# Side-chain swaps in a minibinder against RNA 2',3'-cyclic phosphodiesterase

Target, RNA 2',3'-cyclic phosphodiesterase from Pseudomonadota: MTPVTTPLPATPTQRLFFALWPPAELSRELHRLAGNALRGGAGRRVAPENIHLTLAFLGSVNASFRECAEQAATAIRATSFTLMLEQMGYWPKPGILWAGPNQTPSLLIQLVQELNAGLVACGYDAEKRPYAAHLTLARKTHLHNAVASMEPRAWEINRFHLVRSHTHAGGARYEILRSWPLNSPAA

Starting binder: GKDLLSDAEKEKYLAEVKKLFDAFRKKFEKKNGPSKELSDQLDRFEKALSFFLKHNKISKKQLEKQRKAIERALAEMEEFFAAVMKARKAA

A model of the two together, with the target as the first chain:
């Protein structure tokens, strides 16, 4: 009996990103606000459990890169902060309804910069566009009216996450792989 | 691969990056004044790079991409910290 040889599988990859994840109550409120905003048009709301703020998108990466990225994240000594969600906006070309701060807090900018530096050390080719802190609330959005204002919402940022994306036709599913605490400002 | 850096080549590259970071910091401080936060961030960046090079194989092509990404990261740090220093002086 002659054995059949099968090629070894390619090195597995995972679609990964770093993110902040709102508490469930805030996510449900943002989901509701998105529903109100979409009343004048079309769009698909992001499910409450999927609402997040991306810090860095890694794309499809292998285990060696993931290990380096986790070491970079572990080395971060950024301080916890409050992110004030103060505006809703709409980007017509990508069809994105979003929420975000009026001004990105300096501690969030530093977290993103420090994370990007560690990832660059891993061979990551950092995004060339300026960082725009936002939470996507709906996609494929066509709004007929101006986006309504929102009352400010405080979001206490005490940790960040490495997340795996499972993207399928019609949606995405997310899996938090690891979390890192941020340091207390009082310490 | 045949283009992988030797340990000696990695050490030489790390020394070049350290010189780049030192030159960047001195130029920034001459223009804007000293910043402990910038210096601390550069120190952490250097430590992360040293750790990566010690624990990973890297090709000459990957090295070129990394060097360009480092230069972009420094430009972003300059823009951010220059704005912070300007705001401190205006206060």
């Amino acid at each position: 009996m002659t054995p059949v040889t099968t090629p070894l599988p390619a090195t597995p990859t995972q679609r990964l990103f770093f993110a902040l994840w709102p508490p469930a109550e805030l996510s449900r409120e943002l989901h509701r606000l998105a529903g109100n905003a979409l009343r004048g048009g079309a769009g698909r709301r992001v499910a409450p459990e999927n609402i997040h703020l991306t810090l860095a998108f890694l794309g499809s990466v292998n285990a060696s890169f993931r290990e380096c990225a986790e070491q970079a994240a572990t080395a971060i000594r950024a301080t916890s902060f409050t992110l004030m969600l103060e505006q809703m906006g709409y980007w017509p070309k990508p069809g994105i309804l979003w929420a975000g701060p009026n001004q990105t807090p300096s501690l969030l900018i530093q977290l993103v910069q420090e994370l990007n530096a560690g990832l660059v050390a891993c061979g990551y080719d950092a995004e060339k566009r300026p960082y725009a802190a936002h939470l996507t609330l709906a996609r494929k959005t066509h709004l007929h009216n101006a986006v309504a204002s929102m009352e400010p919402r405080a979001w206490e940022i005490n940790r960040f996450h490495l997340v795996r994306s499972h993207t399928h036709a019609g949606g995405a599913r997310y899996e938090i792989l690891r979390s890192w605490p941020l340091n207390s400002p009082a310490a | 691969g045949k283009d992988l850096l030797s340990d000696a080549e990695k050490e030489k590259y790390l020394a070049e990056v350290k010189k780049l970071f030192d030159a960047f910091r001195k130029k920034f401080e001459k223009k804007n004044g000293p910043s402990k936060e910038l210096s601390d961030q550069l120190d952490r960046f250097e430590k992360a790079l040293s750790f990566f090079l010690k624990h990973n194989k890297i090709s000459k092509k990957q090295l070129e991409k990394q060097r360009k990404a480092i230069e972009r990261a420094l430009a972003e740090m300059e823009e951010f910290f220059a704005a912070v220093m300007k705001a401190r002086k205006a206060a």

All structures and binding effects here were computed, and none was tested experimentally.

## Step 1: R44W, F51W and A69I

Together, R44W, F51W and A69I brought computed binding down. In the starting design, the first reference, binder R44 formed a salt bridge with target E114, while F51 and A69 rested against target Q71 and V120, respectively. The variant had no reliable pose. Losing the charge pair may have hurt, but the swaps could not be separated.

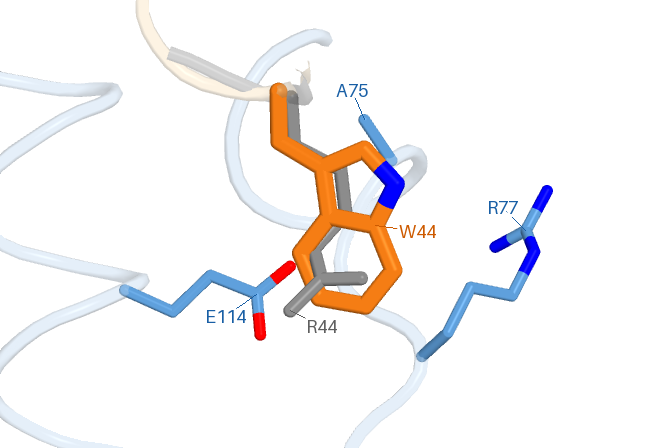
R44W overlaid on the earlier pose near target A75, R77 and E114, with the old side chain gray, the new one orange and target residues blue. Throughout, dashed lines are the polar contacts of just the one model drawn; the text counts only contacts that most of the models share.

## Step 2: R44V

R44V alone gave a predicted loss. Its placement was uncertain, but a short, neutral valine cannot replace arginine's salt bridge to target E114, which suggested that reach and charge mattered here.

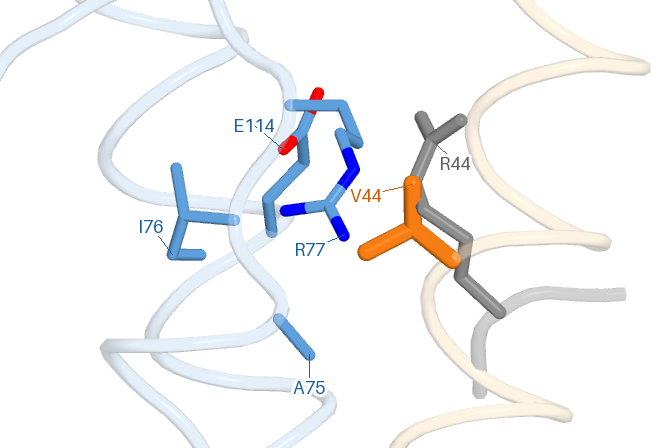
R44V with target A75, I76, R77 and E114.

## Step 3: Q66W

With Q66W, computed binding fell. Q66, on the binder's third helix, had hydrogen-bonded to the backbone of target V120 and A121. No dependable pose emerged; perhaps the rigid indole was too bulky to present a donor there.

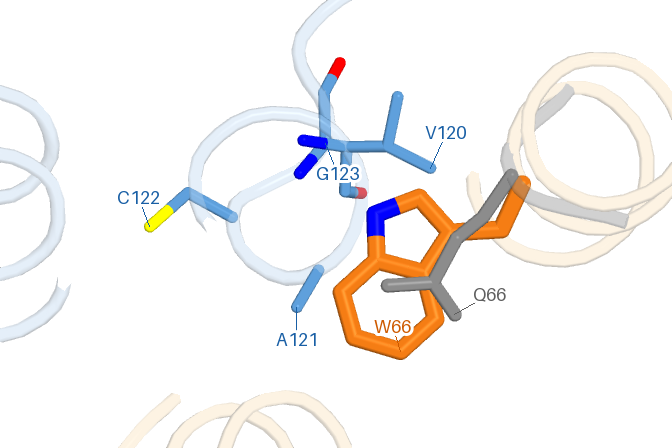
Q66W overlaid on the earlier pose beside target V120, A121, C122 and G123.

## Step 4: A73Q

A73Q produced a predicted gain and became the reference. The alanine, also on the third helix, had made no consistent contact. Glutamine reached target N116 and V120, and binder F45 picked up target A121. The longer side chain probably filled unused space along the target helix.

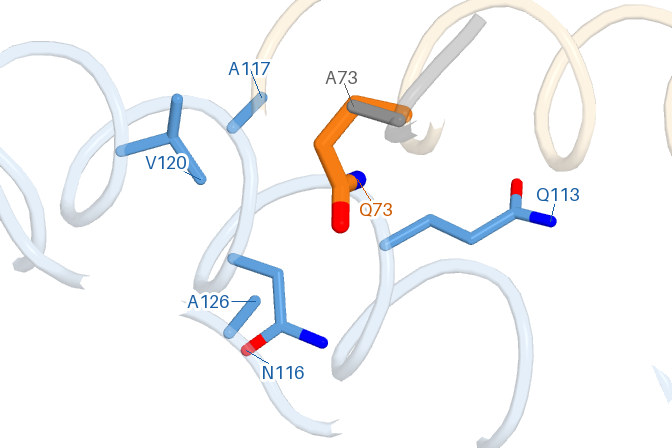
A73Q with target Q113, N116, A117, V120 and A126.

## Step 5: F52L and F80Y

Pairing F52L with F80Y caused a large predicted loss. Binder F52 had covered target C68, A121 and C122, and F80 had lain against target S106, I109, Q110 and Q113. Leucine offers less surface and tyrosine adds a hydroxyl to accommodate, but without a trustworthy pose neither could be singled out.

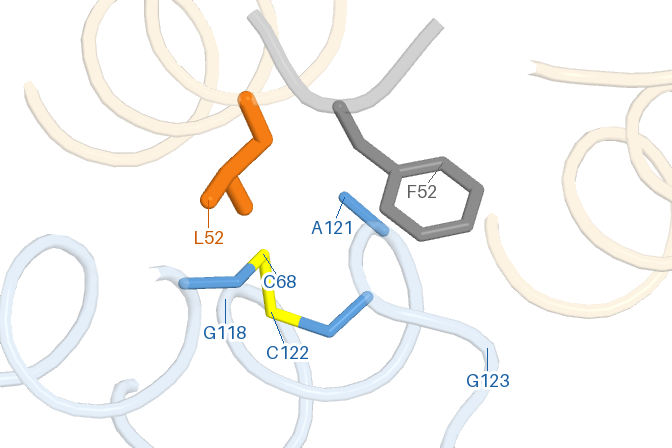
F52L with target C68, G118, A121, C122 and G123.

## Step 6: Q41K

Computed binding dropped sharply with Q41K. Q41, on the binder's second helix, had leaned on target E114, so lysine might have seemed a natural partner. The variant could not be placed with confidence, and the contacts did not explain the loss.

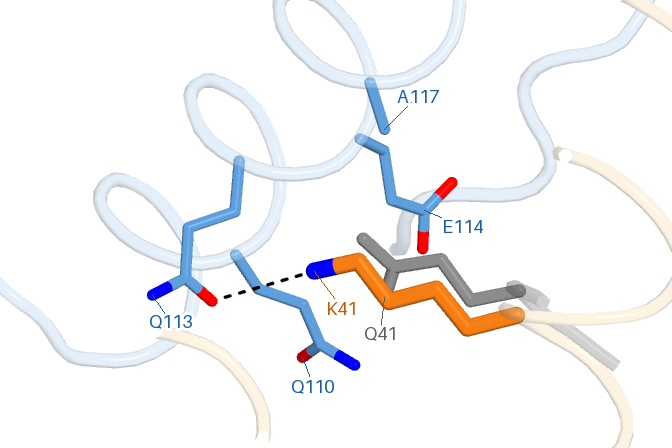
Q41K with target Q110, Q113, E114 and A117.

## Step 7: L49Y

L49Y also led to a large predicted loss. Binder L49 had made a nonpolar contact with target A121. The new pose was unresolved, though a long, hydroxyl-tipped ring may have crowded that spot.

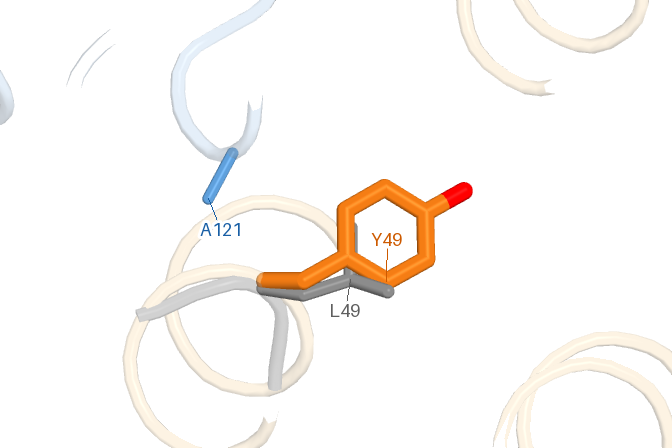
L49Y beside target A121.

## Step 8: F52W

F52W lowered computed binding. No convincing arrangement replaced phenylalanine's fit against target C68, A121 and C122. With step 5, this suggested that the patch suited phenylalanine's particular size and shape.

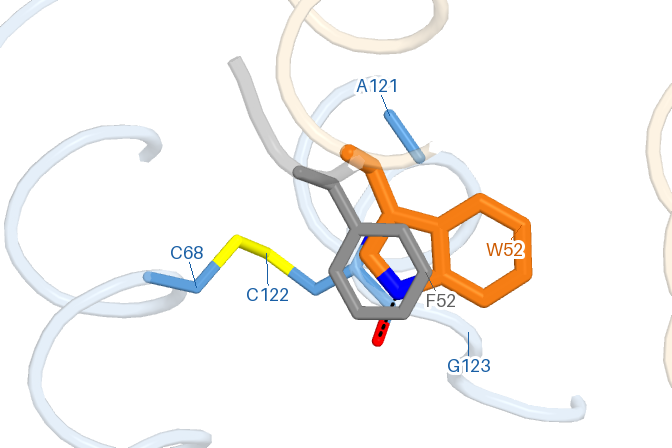
F52W with target C68, A121, C122 and G123.

## Step 9: F80P

The result of F80P was a predicted loss. Proline removed the ring that had spanned target S106, I109, Q110 and Q113, and it also tends to distort helices. Either could have mattered, as the pose was uncertain.

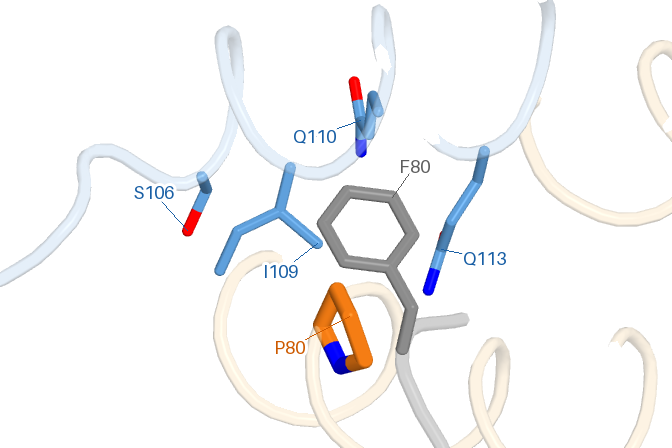
F80P with target S106, I109, Q110 and Q113.

## Step 10: I70W

Computed binding went down with I70W. Binder I70 had only grazed target V120, and tryptophan yielded no reliable complex. A light contact apparently did not mean room for a large ring.

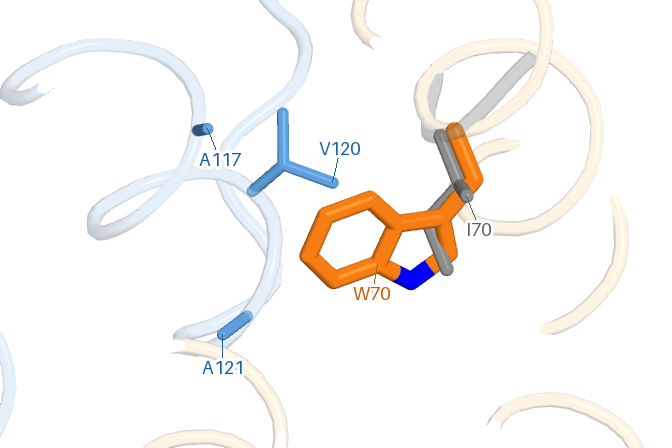
I70W with target A117, V120 and A121.

## Step 11: A69L

A69L came out as a predicted loss. Binder A69 had sat against target V120, whereas leucine met the charged loop residue D125. Binder Q41 gained contact with target Q113, but Q66 lost its hydrogen bond to the V120 backbone. Extra bulk plausibly disturbed the local fit, as it might have with isoleucine in step 1.

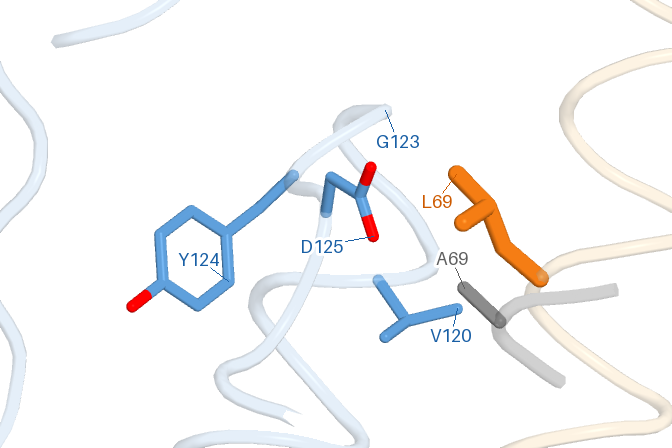
A69L with target V120, G123, Y124 and D125.

## Step 12: F51W

On its own, F51W raised computed binding and was carried forward. Phenylalanine had touched target Q71; the broader indole kept that contact and added C68. Binder Q73 also gained a hydrogen bond to the backbone of target Q113. This cast suspicion on the other swaps in step 1, although the reference had since changed.

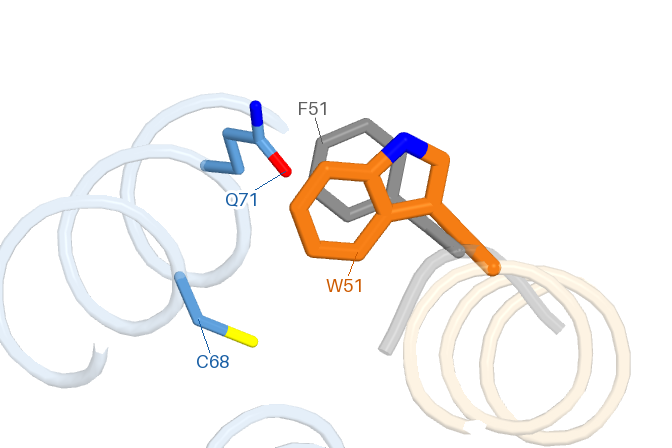
F51W with target C68 and Q71.

## Step 13: D40G and N56S

D40G and N56S jointly delivered a predicted gain, and both entered the reference. Binder position 40 had no stable target contact before or after. In a binder loop, N56 had hydrogen-bonded to target S64, which serine merely brushed. These contacts did not account for the gain.

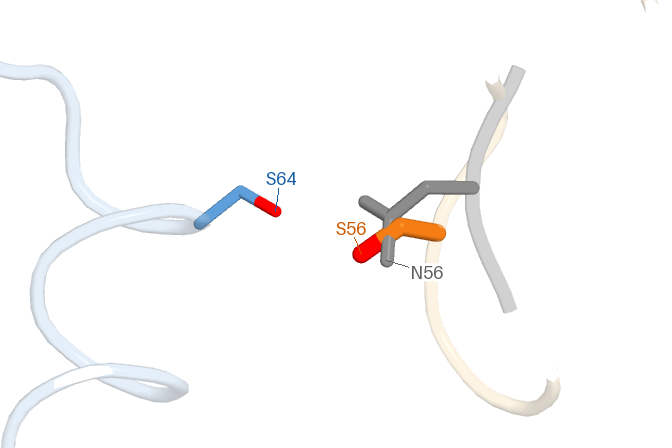
N56S beside target S64.

## Step 14: F81Y

F81Y left computed binding essentially unchanged and was not kept. The binder's ring traded a faint contact with target Q113 for one with Q110, consistent with a peripheral position where a hydroxyl mattered little.

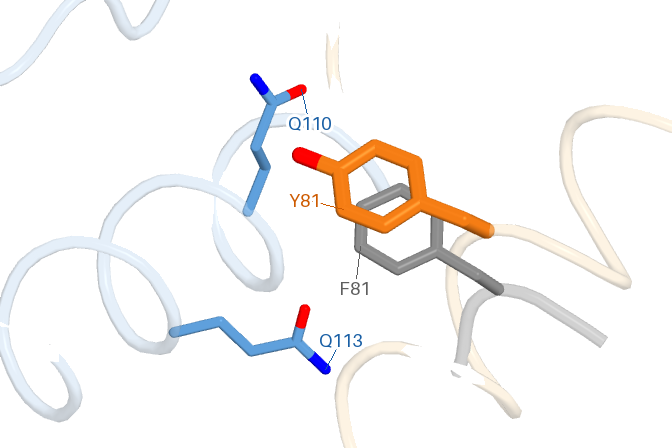
F81Y with target Q110 and Q113.

## Step 15: R44D

With R44D, computed binding fell steeply. Binder R44 had lain against target R77 and E114, forming a salt bridge with the latter. No credible pose remained. Like valine and tryptophan, aspartate gave up that bridge, and repulsion from E114 may have added to the cost.

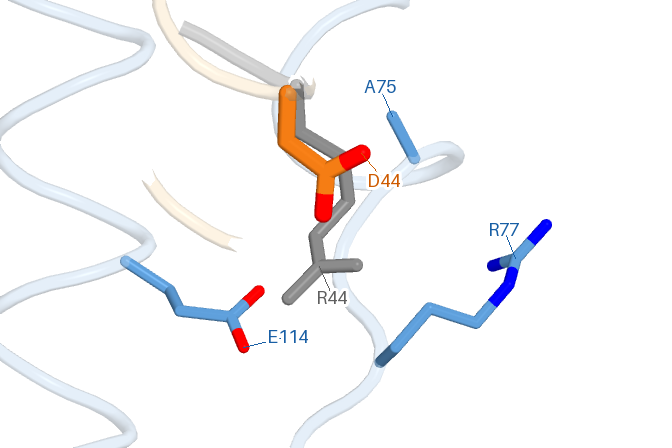
R44D overlaid on the earlier pose near target A75, R77 and E114.

## Step 16: S6T, Q66H and E76S

Combining S6T, Q66H and E76S sent computed binding up, making a new reference. Binder position 6 had no steady target contact either way. H66 preserved the hydrogen bonds to the backbone of target V120 and A121, and S76 kept a backbone hydrogen bond with target Q113. Binder L49 and A69 lost their contacts with target A121 and V120, respectively.

The contacts did not explain the gain, and no swap could take sole credit. Still, compact histidine seemed to fit where tryptophan had not.

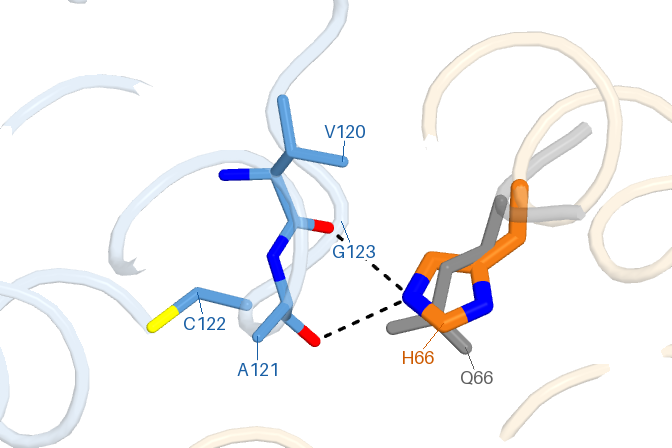
Q66H with target V120, A121, C122 and G123.

## Step 17: Q41V

Q41V brought a predicted gain and was retained. Like glutamine, valine rested on target E114. Binder Q73 gained a further hydrogen bond to target Q113, while S76 lost its backbone bond with that residue. Given the lysine result, a short, neutral side chain may have let this region settle better.

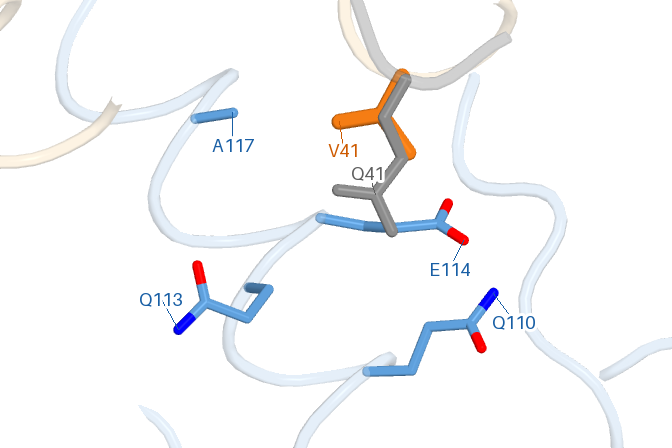
Q41V with target Q110, Q113, E114 and A117.

## Step 18: Q73M

Q73M meant a large predicted loss. Binder Q73 had hydrogen-bonded to both the backbone and side chain of target Q113 while lying along N116, A117 and V120. Methionine kept only A117 and V120. Binder F52 also shifted from target C68 toward G123, and H66 lost its bond to the A121 backbone. Length alone appeared insufficient without glutamine's amide.

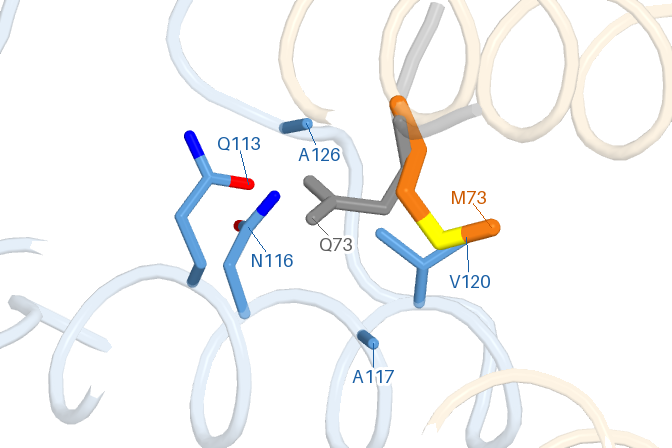
Q73M with target Q113, N116, A117, V120 and A126.

## The resulting design

The step 17 reference was the best overall, with a confidently modelled interface and a large predicted gain over the start. It carried S6T, D40G, Q41V, F51W, N56S, Q66H, A73Q and E76S.

Final binder: GKDLLTDAEKEKYLAEVKKLFDAFRKKFEKKNGPSKELSGVLDRFEKALSWFLKHSKISKKQLEKHRKAIERQLASMEEFFAAVMKARKAA

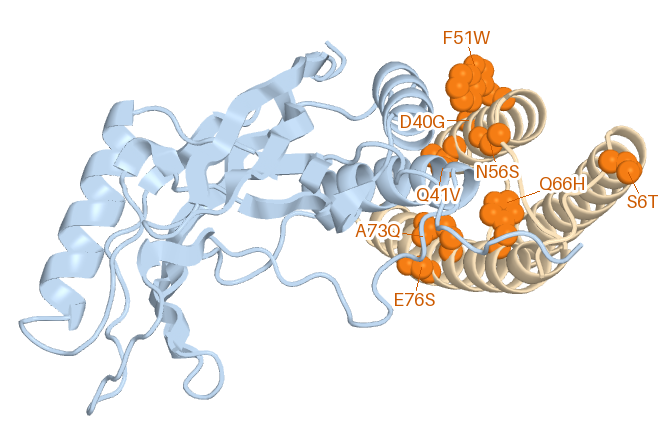
The final complex, with the target pale blue, the binder pale orange and side chains that differ from the start as orange spheres.

## What this target wants from a binder

The predictions favored nonpolar cover for the target patch around C68, A117, V120, A121 and C122, supplied by binder F45, F52 and I70. Binder W51 extended that cover over target E67, C68 and Q71, and F80 spanned target S106, I109, Q110 and Q113.

At the polar contacts, they favored arginine at binder position 44 for target E114, with a short, neutral valine at 41. Glutamine at 73 suited target Q113, and histidine or glutamine at 66 suited the backbone of V120 and A121. Binder R72 paired with target D125 despite nearby K128, but like F45 it was never varied.

The predictions argued against removing R44's charge, replacing Q73 with methionine, or placing lysine at 41 or proline at 80. Added bulk paid off at binder positions 51 and 73, but the larger residues tried at 49, 52, 66, 69 and 70 lowered computed binding, so those positions called for restraint.